Engineer: The target is a bacterial haloacid dehalogenase: MDKIDPAALAFDIDGVVADAMKLFLDIARNKHGVSGIAKEDITSYMLEDCLDMSSDVILDVIKDIIDGTYKEVLQPIEGAVESLRRIRALGAPLLFVTARPRKPPVEQWLRTNLGIGNGDMHIEATGSFEAKIDVLAQHGRNWFVEDRLETCFLLADAGINPVLFRQPWNRRPHPFKEVGSWEELLPCIMGI

The starting binder is: QIKISKKNKKFLIKLEKLAIEILKKIAEDGDDGDEDTEKLKKALKDIIEFLFDFMFKFLFPNN

Here is the predicted structure of the unmutated complex.
Amino acid sequence: MDKIDPAALAFDIDGVVADAMKLFLDIARNKHGVSGIAKEDITSYMLEDCLDMSSDVILDVIKDIIDGTYKEVLQPIEGAVESLRRIRALGAPLLFVTARPRKPPVEQWLRTNLGIGNGDMHIEATGSFEAKIDVLAQHGRNWFVEDRLETCFLLADAGINPVLFRQPWNRRPHPFKEVGSWEELLPCIMGI
Amino acid sequence: QIKISKKNKKFLIKLEKLAIEILKKIAEDGDDGDEDTEKLKKALKDIIEFLFDFMFKFLFPNN
């Protein structure tokens, strides 16, 4: 099994480095008093009613996340910070590519949590899943750690090697390399 | 083809309004050069897709 060149590797943020799902649930609970409303037993009649109530809360929480106006703590995915510091120590700058449409809040979060110096880390907020392809090519990165299967297929079609980061929303058949944690990812990287 | 109820139309309007608000904040983030209509339409479409996908992750966390 060939190991991944860390100089050719880049990372998604949400669901790979940042536990945005936990943050979403914390905001929904703390700001909107929501627990148990997101149950999946939806009938077709109740779907429209539940969606309206749920969609207002969902959109407000997403807005707070994108704007960075939440009071809750966005926590790193377990092992992400330590692992990323080890990968950076191999010499190449880290590259983060996110489909989030706004860069400043996620950049602030990354710099605060990683504590990695200026010039050692690059962040691209593309606002577009497809735009990740051009950004990765531009930076000479042909391995990408991603939690969204649809994006993994787009990347693969463009000749970029996805590594699926296992999450509850991506449990469908797929042909890609898959890791369930940063502990599983590190042994795949050359020089670790 | 997706059936669009009155409540689904109201949701799509709210989604579009949020996407427009985000697009305005992107301009405030320090890139406020003149953009032509086609670039703005594409950016709006991409933001709407991102919001919809982000929502899907939280609506169906266990399949």
């Amino acid at each position: 099994m060939d190991k991944i060149d860390p100089a050719a590797l880049a990372f998604d943020i949400d669901g790979v480095v940042a536990d945005a799902m936990k943050l979403f649930l914390d905001i929904a609970r703390n700001k909107h008093g929501v627990s148990g409303i997101a149950k999946e037993d939806i009938t077709s009649y109740m779907l429209e009613d539940c969606l309206d109530m749920s969609s207002d809360v969902i959109l407000d929480v997403i807005k707070d996340i994108i704007d960075g106006t939440y009071k809750e703590v966005l926590q790193p995915i377990e092992g992400a910070v330590e692992s990323l510091r080890r990968i950076r120590a191999l010499g190449a700058p880290l590259l983060f590519v996110t489909a989030r449409p706004r860069k400043p809040p996620v950049e602030q979060w990354l710099r605060t949590n990683l504590g990695i110096g200026n010039g050692d880390m690059h962040i691209e907020a593309t606002g577009s899943f497809e735009a990740k392809i051009d950004v990765l090519a531009q930076h000479g990165r042909n391995w990408f750690v991603e939690d969204r299967l649809e994006t993994c297929f787009l990347l693969a079609d463009a000749g970029i090697n996805p590594v699926l980061f296992r999450q509850p929303w991506n449990r469908r058949p797929h042909p890609f390399k898959e890791v369930g944690s940063w502990e599983e990812l590190l042994p795949c990287i050359m020089g670790i | 083809q997706i059936k669009i109820s009155k409540k689904n139309k109201k949701f799509l309007i709210k989604l579009e309004k949020l996407a427009i608000e985000i697009l305005k904040k992107i301009a405030e983030d320090g890139d406020d050069g003149d953009e032509d209509t086609e670039k703005l339409k594409k950016a709006l479409k991409d933001i709407i897709e991102f919001l919809f996908d982000f929502m899907f992750k939280f609506l169906f966390p266990n399949n």

Analyst: Every structure and effect on binding here is a model's prediction, untested by experiment.

Engineer: The first trial makes two substitutions in the binder's third helix, F54→Y and K57→E. F54 rests against target A20, I62 and I65, while K57 forms a salt bridge with target D147 and touches W169. What happens?

Analyst: The pair is predicted to weaken binding, and the variant cannot be placed reliably. A hydroxyl may suit that nonpolar pocket poorly, and glutamate could repel D147. Either might be responsible.

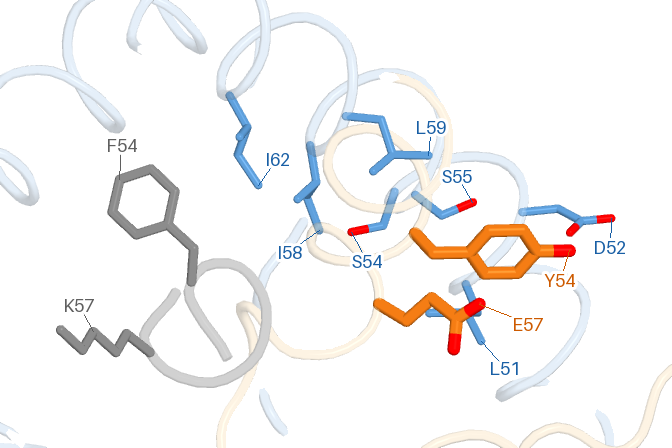
Binder K57→E and F54→Y overlaid on the earlier pose near target L51, S55, I58 and I62, with old side chains gray, new ones orange and target residues blue. These views use one predicted model apiece and draw its polar contacts as dashes; the text goes by what most predictions agree on, which may be fewer bonds.

Engineer: Back on the starting design, what about D46→L and E49→W? They touch target S128 and F129, respectively.

Analyst: The modelled interaction gets weaker, again without a trustworthy pose. This partly polar patch may accommodate large hydrophobic replacements badly.

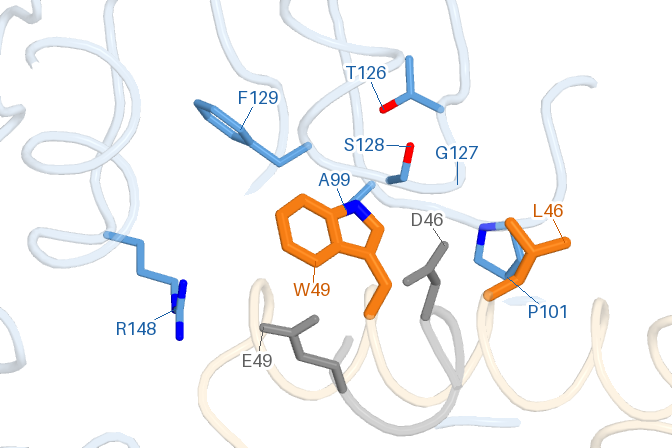
Binder E49→W and D46→L beside target S128, F129 and R148.

Engineer: And P61→Y, where the proline contacts target M21?

Analyst: That is predicted to be beneficial, giving a new best design so far. The tyrosine keeps M21 and reaches target L25, P168 and W169, so its ring probably covers hydrophobic surface that proline cannot. Other contacts shift too, with binder F54 gaining target M21 and F24.

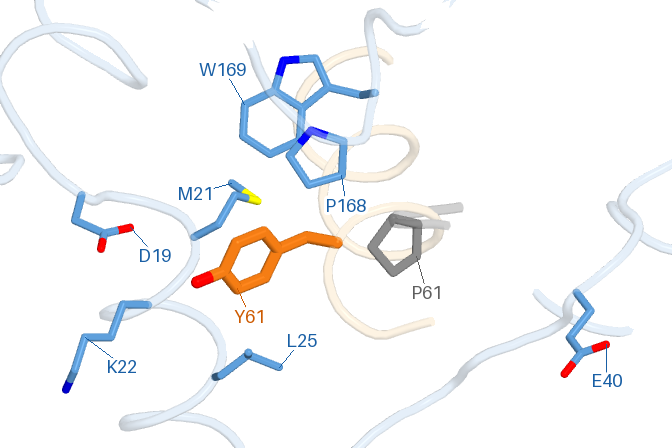
Binder P61→Y among target M21, L25, P168 and W169.

Engineer: Next come K7→N and K25→Y. K7 pairs with target D52. K25 pairs with target D67 but also lies near the positive K63 and R102.

Analyst: Predicted binding weakens sharply, and no dependable pose emerges. Lost salt bridges or crowding by the tyrosine could be the cause, but this trial cannot distinguish them.

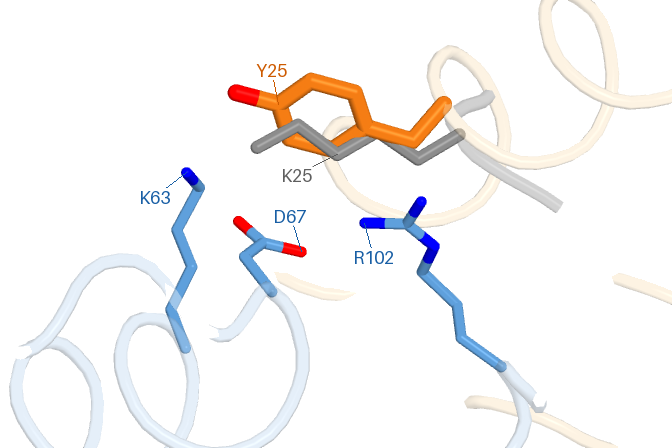
Binder K25→Y near target K63, D67 and R102.

Engineer: How do K3→N and I26→V fare? K3 has no lasting contact, and I26 sits against target P101.

Analyst: The modelled interaction gets stronger, so both are carried forward. Valine still meets P101, and the asparagine stays clear of the target. The contacts don't explain the gain.

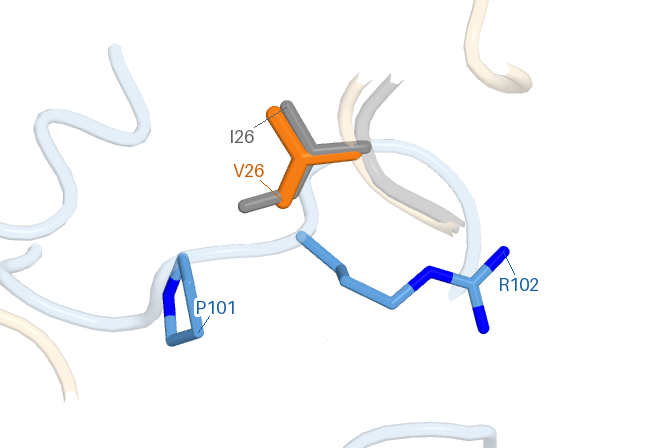
Binder I26→V beside target P101 and R102.

Engineer: What about D29→V alone? The aspartate forms a salt bridge with target R102 and touches P104.

Analyst: It is predicted to be strongly deleterious, leaving the binder's placement uncertain. Valine cannot pair with arginine and is a poor helix former. Since nothing else changes, the aspartate looks important, most likely for its charge.

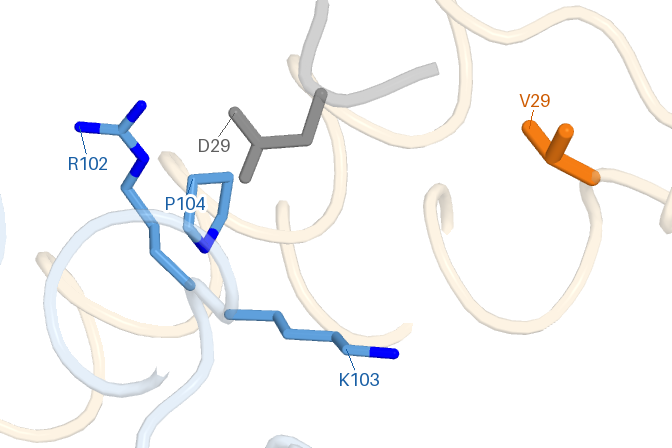
Binder D29→V overlaid on the earlier pose by target R102, K103 and P104.

Engineer: Now K14→M, D46→L, F54→K and L59→E together. K14 pairs with target D56, and D46 touches target S128. F54 lies among target A20, M21, F24, I62 and I65, and binder L59 meets target L47 and C50.

Analyst: The modelled interaction gets much weaker, with no credible pose. Putting charges at the hydrophobic positions 54 and 59 is a plausible cause, though the other substitutions may contribute.

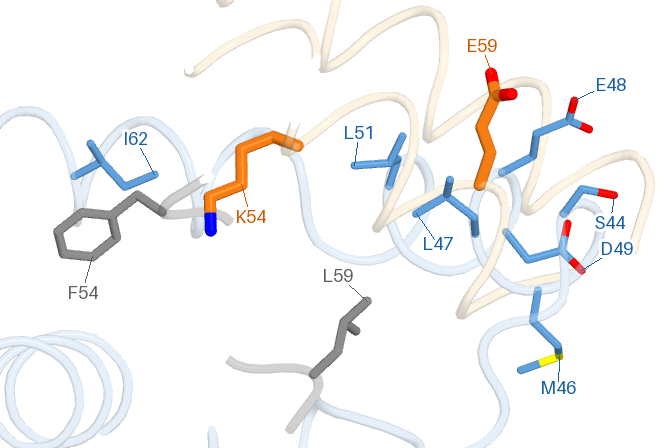
Binder F54→K and L59→E overlaid on the earlier pose near target L47, L51 and I62.

Engineer: What of I2→P and L15→A? I2 makes no regular contact, and L15 only grazes target L59.

Analyst: Together they are predicted to strengthen binding, and both join the best design so far. Their own contacts hardly change. Elsewhere, binder K10 gains a salt bridge to target D52, while binder I22 loses target I66. The helix may settle slightly differently, but the cause is unclear.

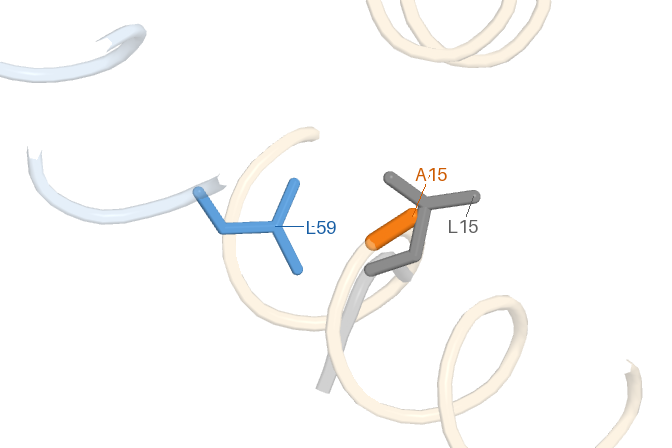
Binder L15→A next to target L59.

Engineer: Then Q1→P and I4→F, at positions with no consistent target contact?

Analyst: The pair is predicted to be neutral and is not kept. The proline stays off the target and the phenylalanine just brushes target L51, probably too little to matter.

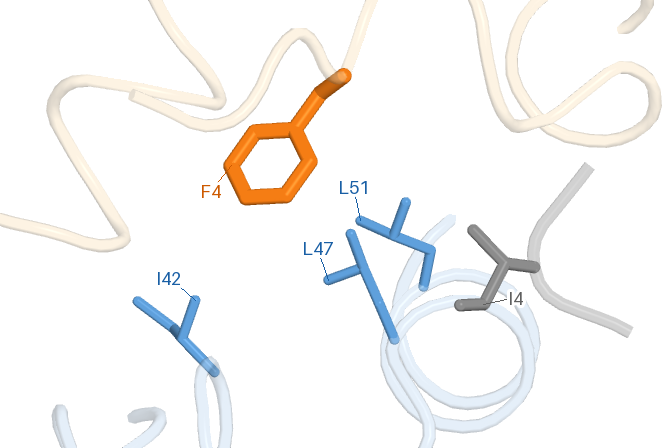
Binder I4→F near target I42, L47 and L51, with the old binder overlaid on the new pose.

Engineer: How about I22→E and D46→N? I22 lies against target P101, and D46 hydrogen-bonds to target S128.

Analyst: Here the prediction is a large loss of binding. The glutamate gives up P101 and sits near the target's negative D67. The asparagine touches target G127 and S128 without the hydrogen bond. The K10 salt bridge also goes, as does binder F50's contact with target F129. Lost packing and charge repulsion at 22 seem likely contributors, though position 46 may share the blame.

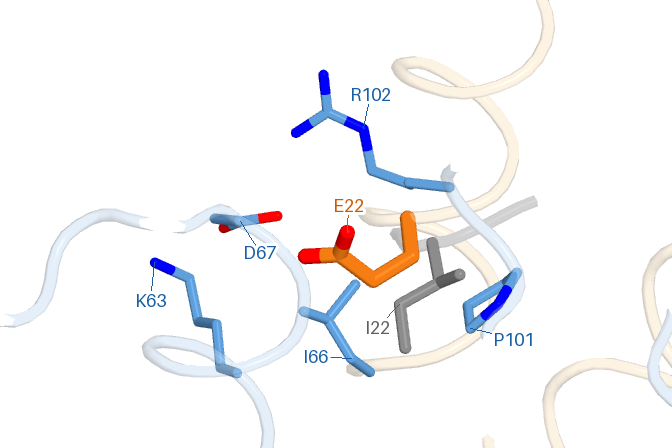
Binder I22→E among target I66, D67, P101 and R102.

Engineer: This trial combines M55→A, F58→V, F60→E and N62→L. M55 contacts target I58, and F58 contacts target F24, L25 and I37. F60 has no stable partner, and N62 skims target K39.

Analyst: The modelled interaction gets stronger, and all four are carried forward. Binder A55 lightly touches target I58 and I62, V58 meets target M21 and F24, E60 reaches target W169, and L62 rests on target I42. Smaller residues may let the helix end fit better while leucine adds a nonpolar contact, but no single substitution can be credited.

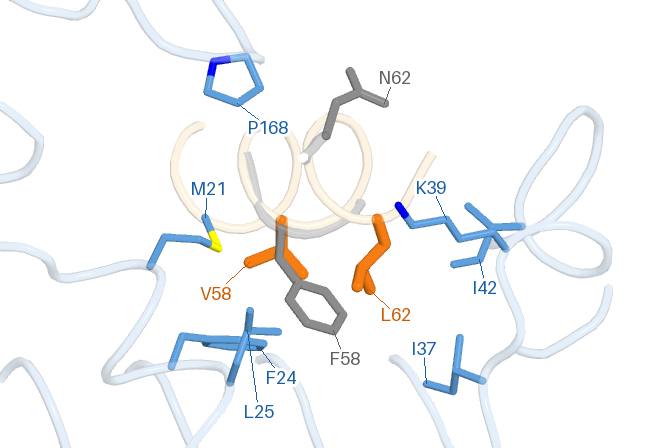
Binder F58→V and N62→L near target M21, F24, K39 and I42.

Engineer: What if I4→F comes with K14→L? I4 is still away from the target. K14 forms salt bridges with target D52 and D56 and a hydrogen bond to the D52 backbone.

Analyst: Predicted binding is essentially unchanged, so neither stays. The phenylalanine grazes target E48, and the leucine lies against target S55, D56 and L59. New packing may make up for the lost polar bonds.

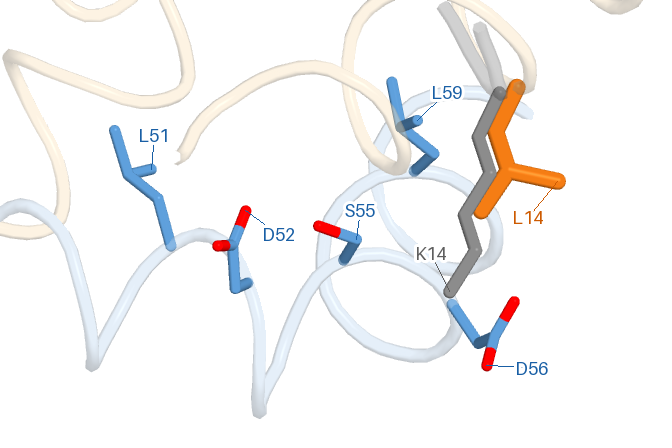
Binder K14→L beside target D52, S55, D56 and L59.

Engineer: And K25→A alone? That lysine still pairs with target D67, close to K63 and R102.

Analyst: It is predicted to be neutral and is not adopted. Alanine keeps only the R102 contact. Losing the attraction may be offset by relief from the neighboring positive charges. This suggests the earlier loss with K7→N and K25→Y owes more to tyrosine's bulk or to position 7 than to this salt bridge.

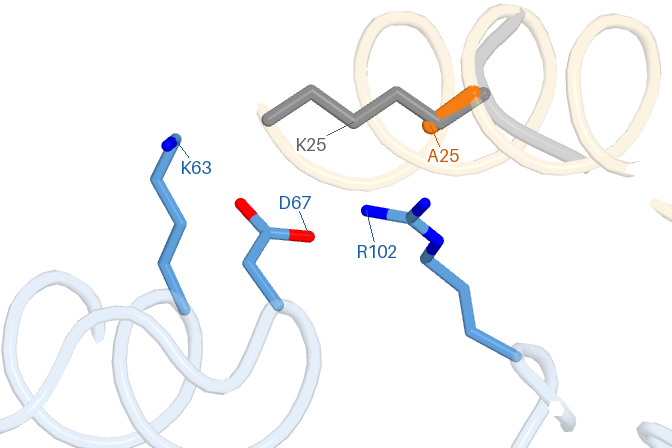
Binder K25→A near target K63, D67 and R102.

Engineer: What does D53→G do? The aspartate touches target F129 and pairs with R148.

Analyst: The modelled interaction stays about level, and the best design so far stands. Glycine makes no lasting contact, and binder E49 also loses its salt bridge to R148. Those charge pairs apparently add little, perhaps because water competes for them.

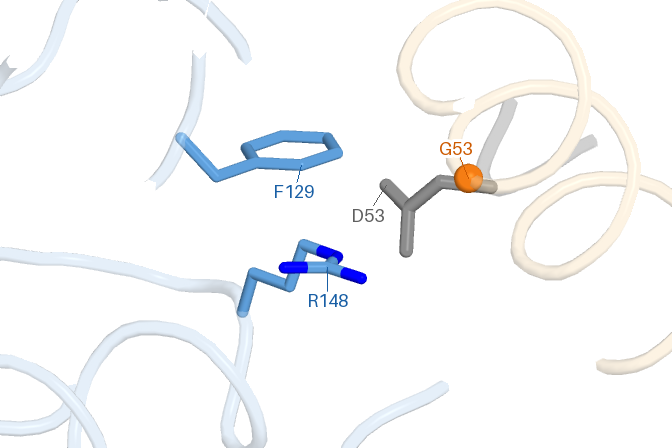
Binder D53→G by target F129 and R148.

Engineer: Consider K10→P, K14→E, E49→W and F54→I. K10 touches target D52, and K14 pairs with target D52 and D56. E49 meets target F129 and R148, while F54 contacts target F24, I62 and I65.

Analyst: The set is predicted to be deleterious. Proline keeps D52 and tryptophan keeps F129, but the glutamate merely brushes target L59, and isoleucine retains only target I62. A less filled pocket, an acid facing an acidic patch, or proline straining the helix could each contribute.

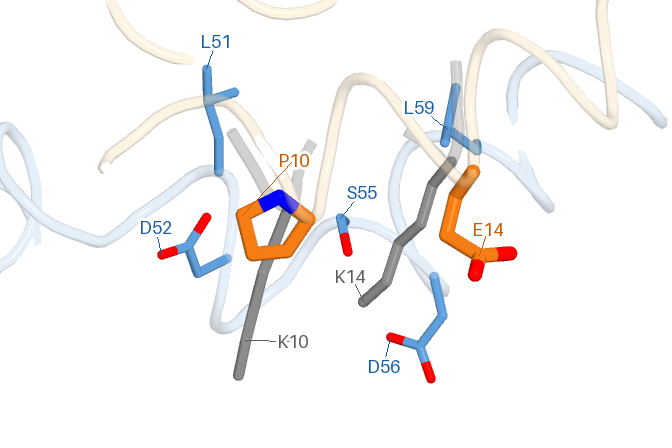
Binder K14→E and K10→P near target D52, D56 and L59.

Engineer: What about I4→L, I47→M, F50→M and L59→M? I4 has no regular partner, I47 touches target P101, and binder L59 touches target L47. F50 nestles among target I66, A99, R100, P101 and F129.

Analyst: They are predicted to weaken binding greatly. Binder L4 stays clear, M47 keeps P101, and M59 only grazes target I58. M50 holds on to P101 alone, so losing the broad aromatic ring is the leading explanation, although it is not tested separately.

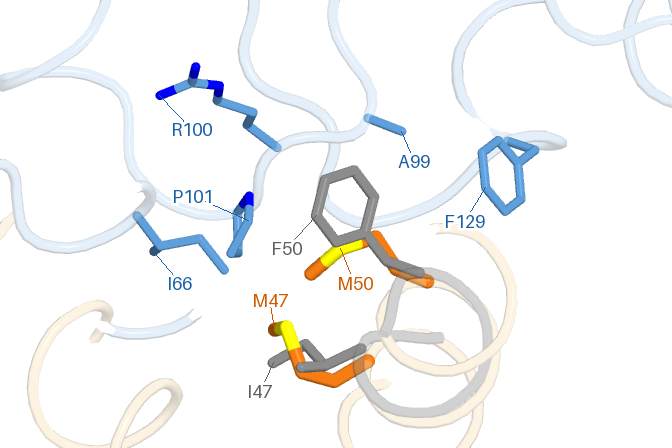
Binder F50→M and I47→M among target I66, A99, R100, P101 and F129.

Engineer: Which design comes out best overall?

Analyst: The one carrying I2→P, K3→N, L15→A, I26→V, M55→A, F58→V, F60→E, P61→Y and N62→L. It is predicted to bind far more strongly than the start, with a confidently modelled interface.

Its sequence is: QPNISKKNKKFLIKAEKLAIEILKKVAEDGDDGDEDTEKLKKALKDIIEFLFDFAFKVLEYLN

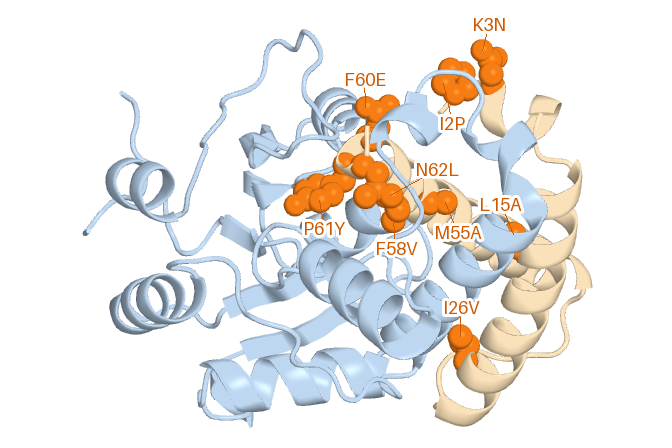
The final complex, with the target pale blue, the binder pale orange and the side chains that differ from the start as orange spheres.

Engineer: So what does this target want from a binder?

Analyst: The predictions favor a hydrophobic face with a few well-placed polar groups. The clearest evidence, from single substitutions, supports aspartate at binder position 29, facing target R102, and tyrosine at 61, against target M21, L25 and P168.

Combined substitutions suggest keeping phenylalanine at 50, by target P101 and F129, and at 54, by target F24, I62 and I65. They also favor aliphatic side chains at 22, 26, 58, 59 and 62 and, more tentatively, binder D46 by target S128 and binder K57 by target D147.

Binder positions 4, 14, 25 and 53 tolerate some change, so not every salt bridge needs preserving. The predictions argue against charges in the hydrophobic face, smaller side chains at 50 or 54, and acids facing target D56, D67 or D147.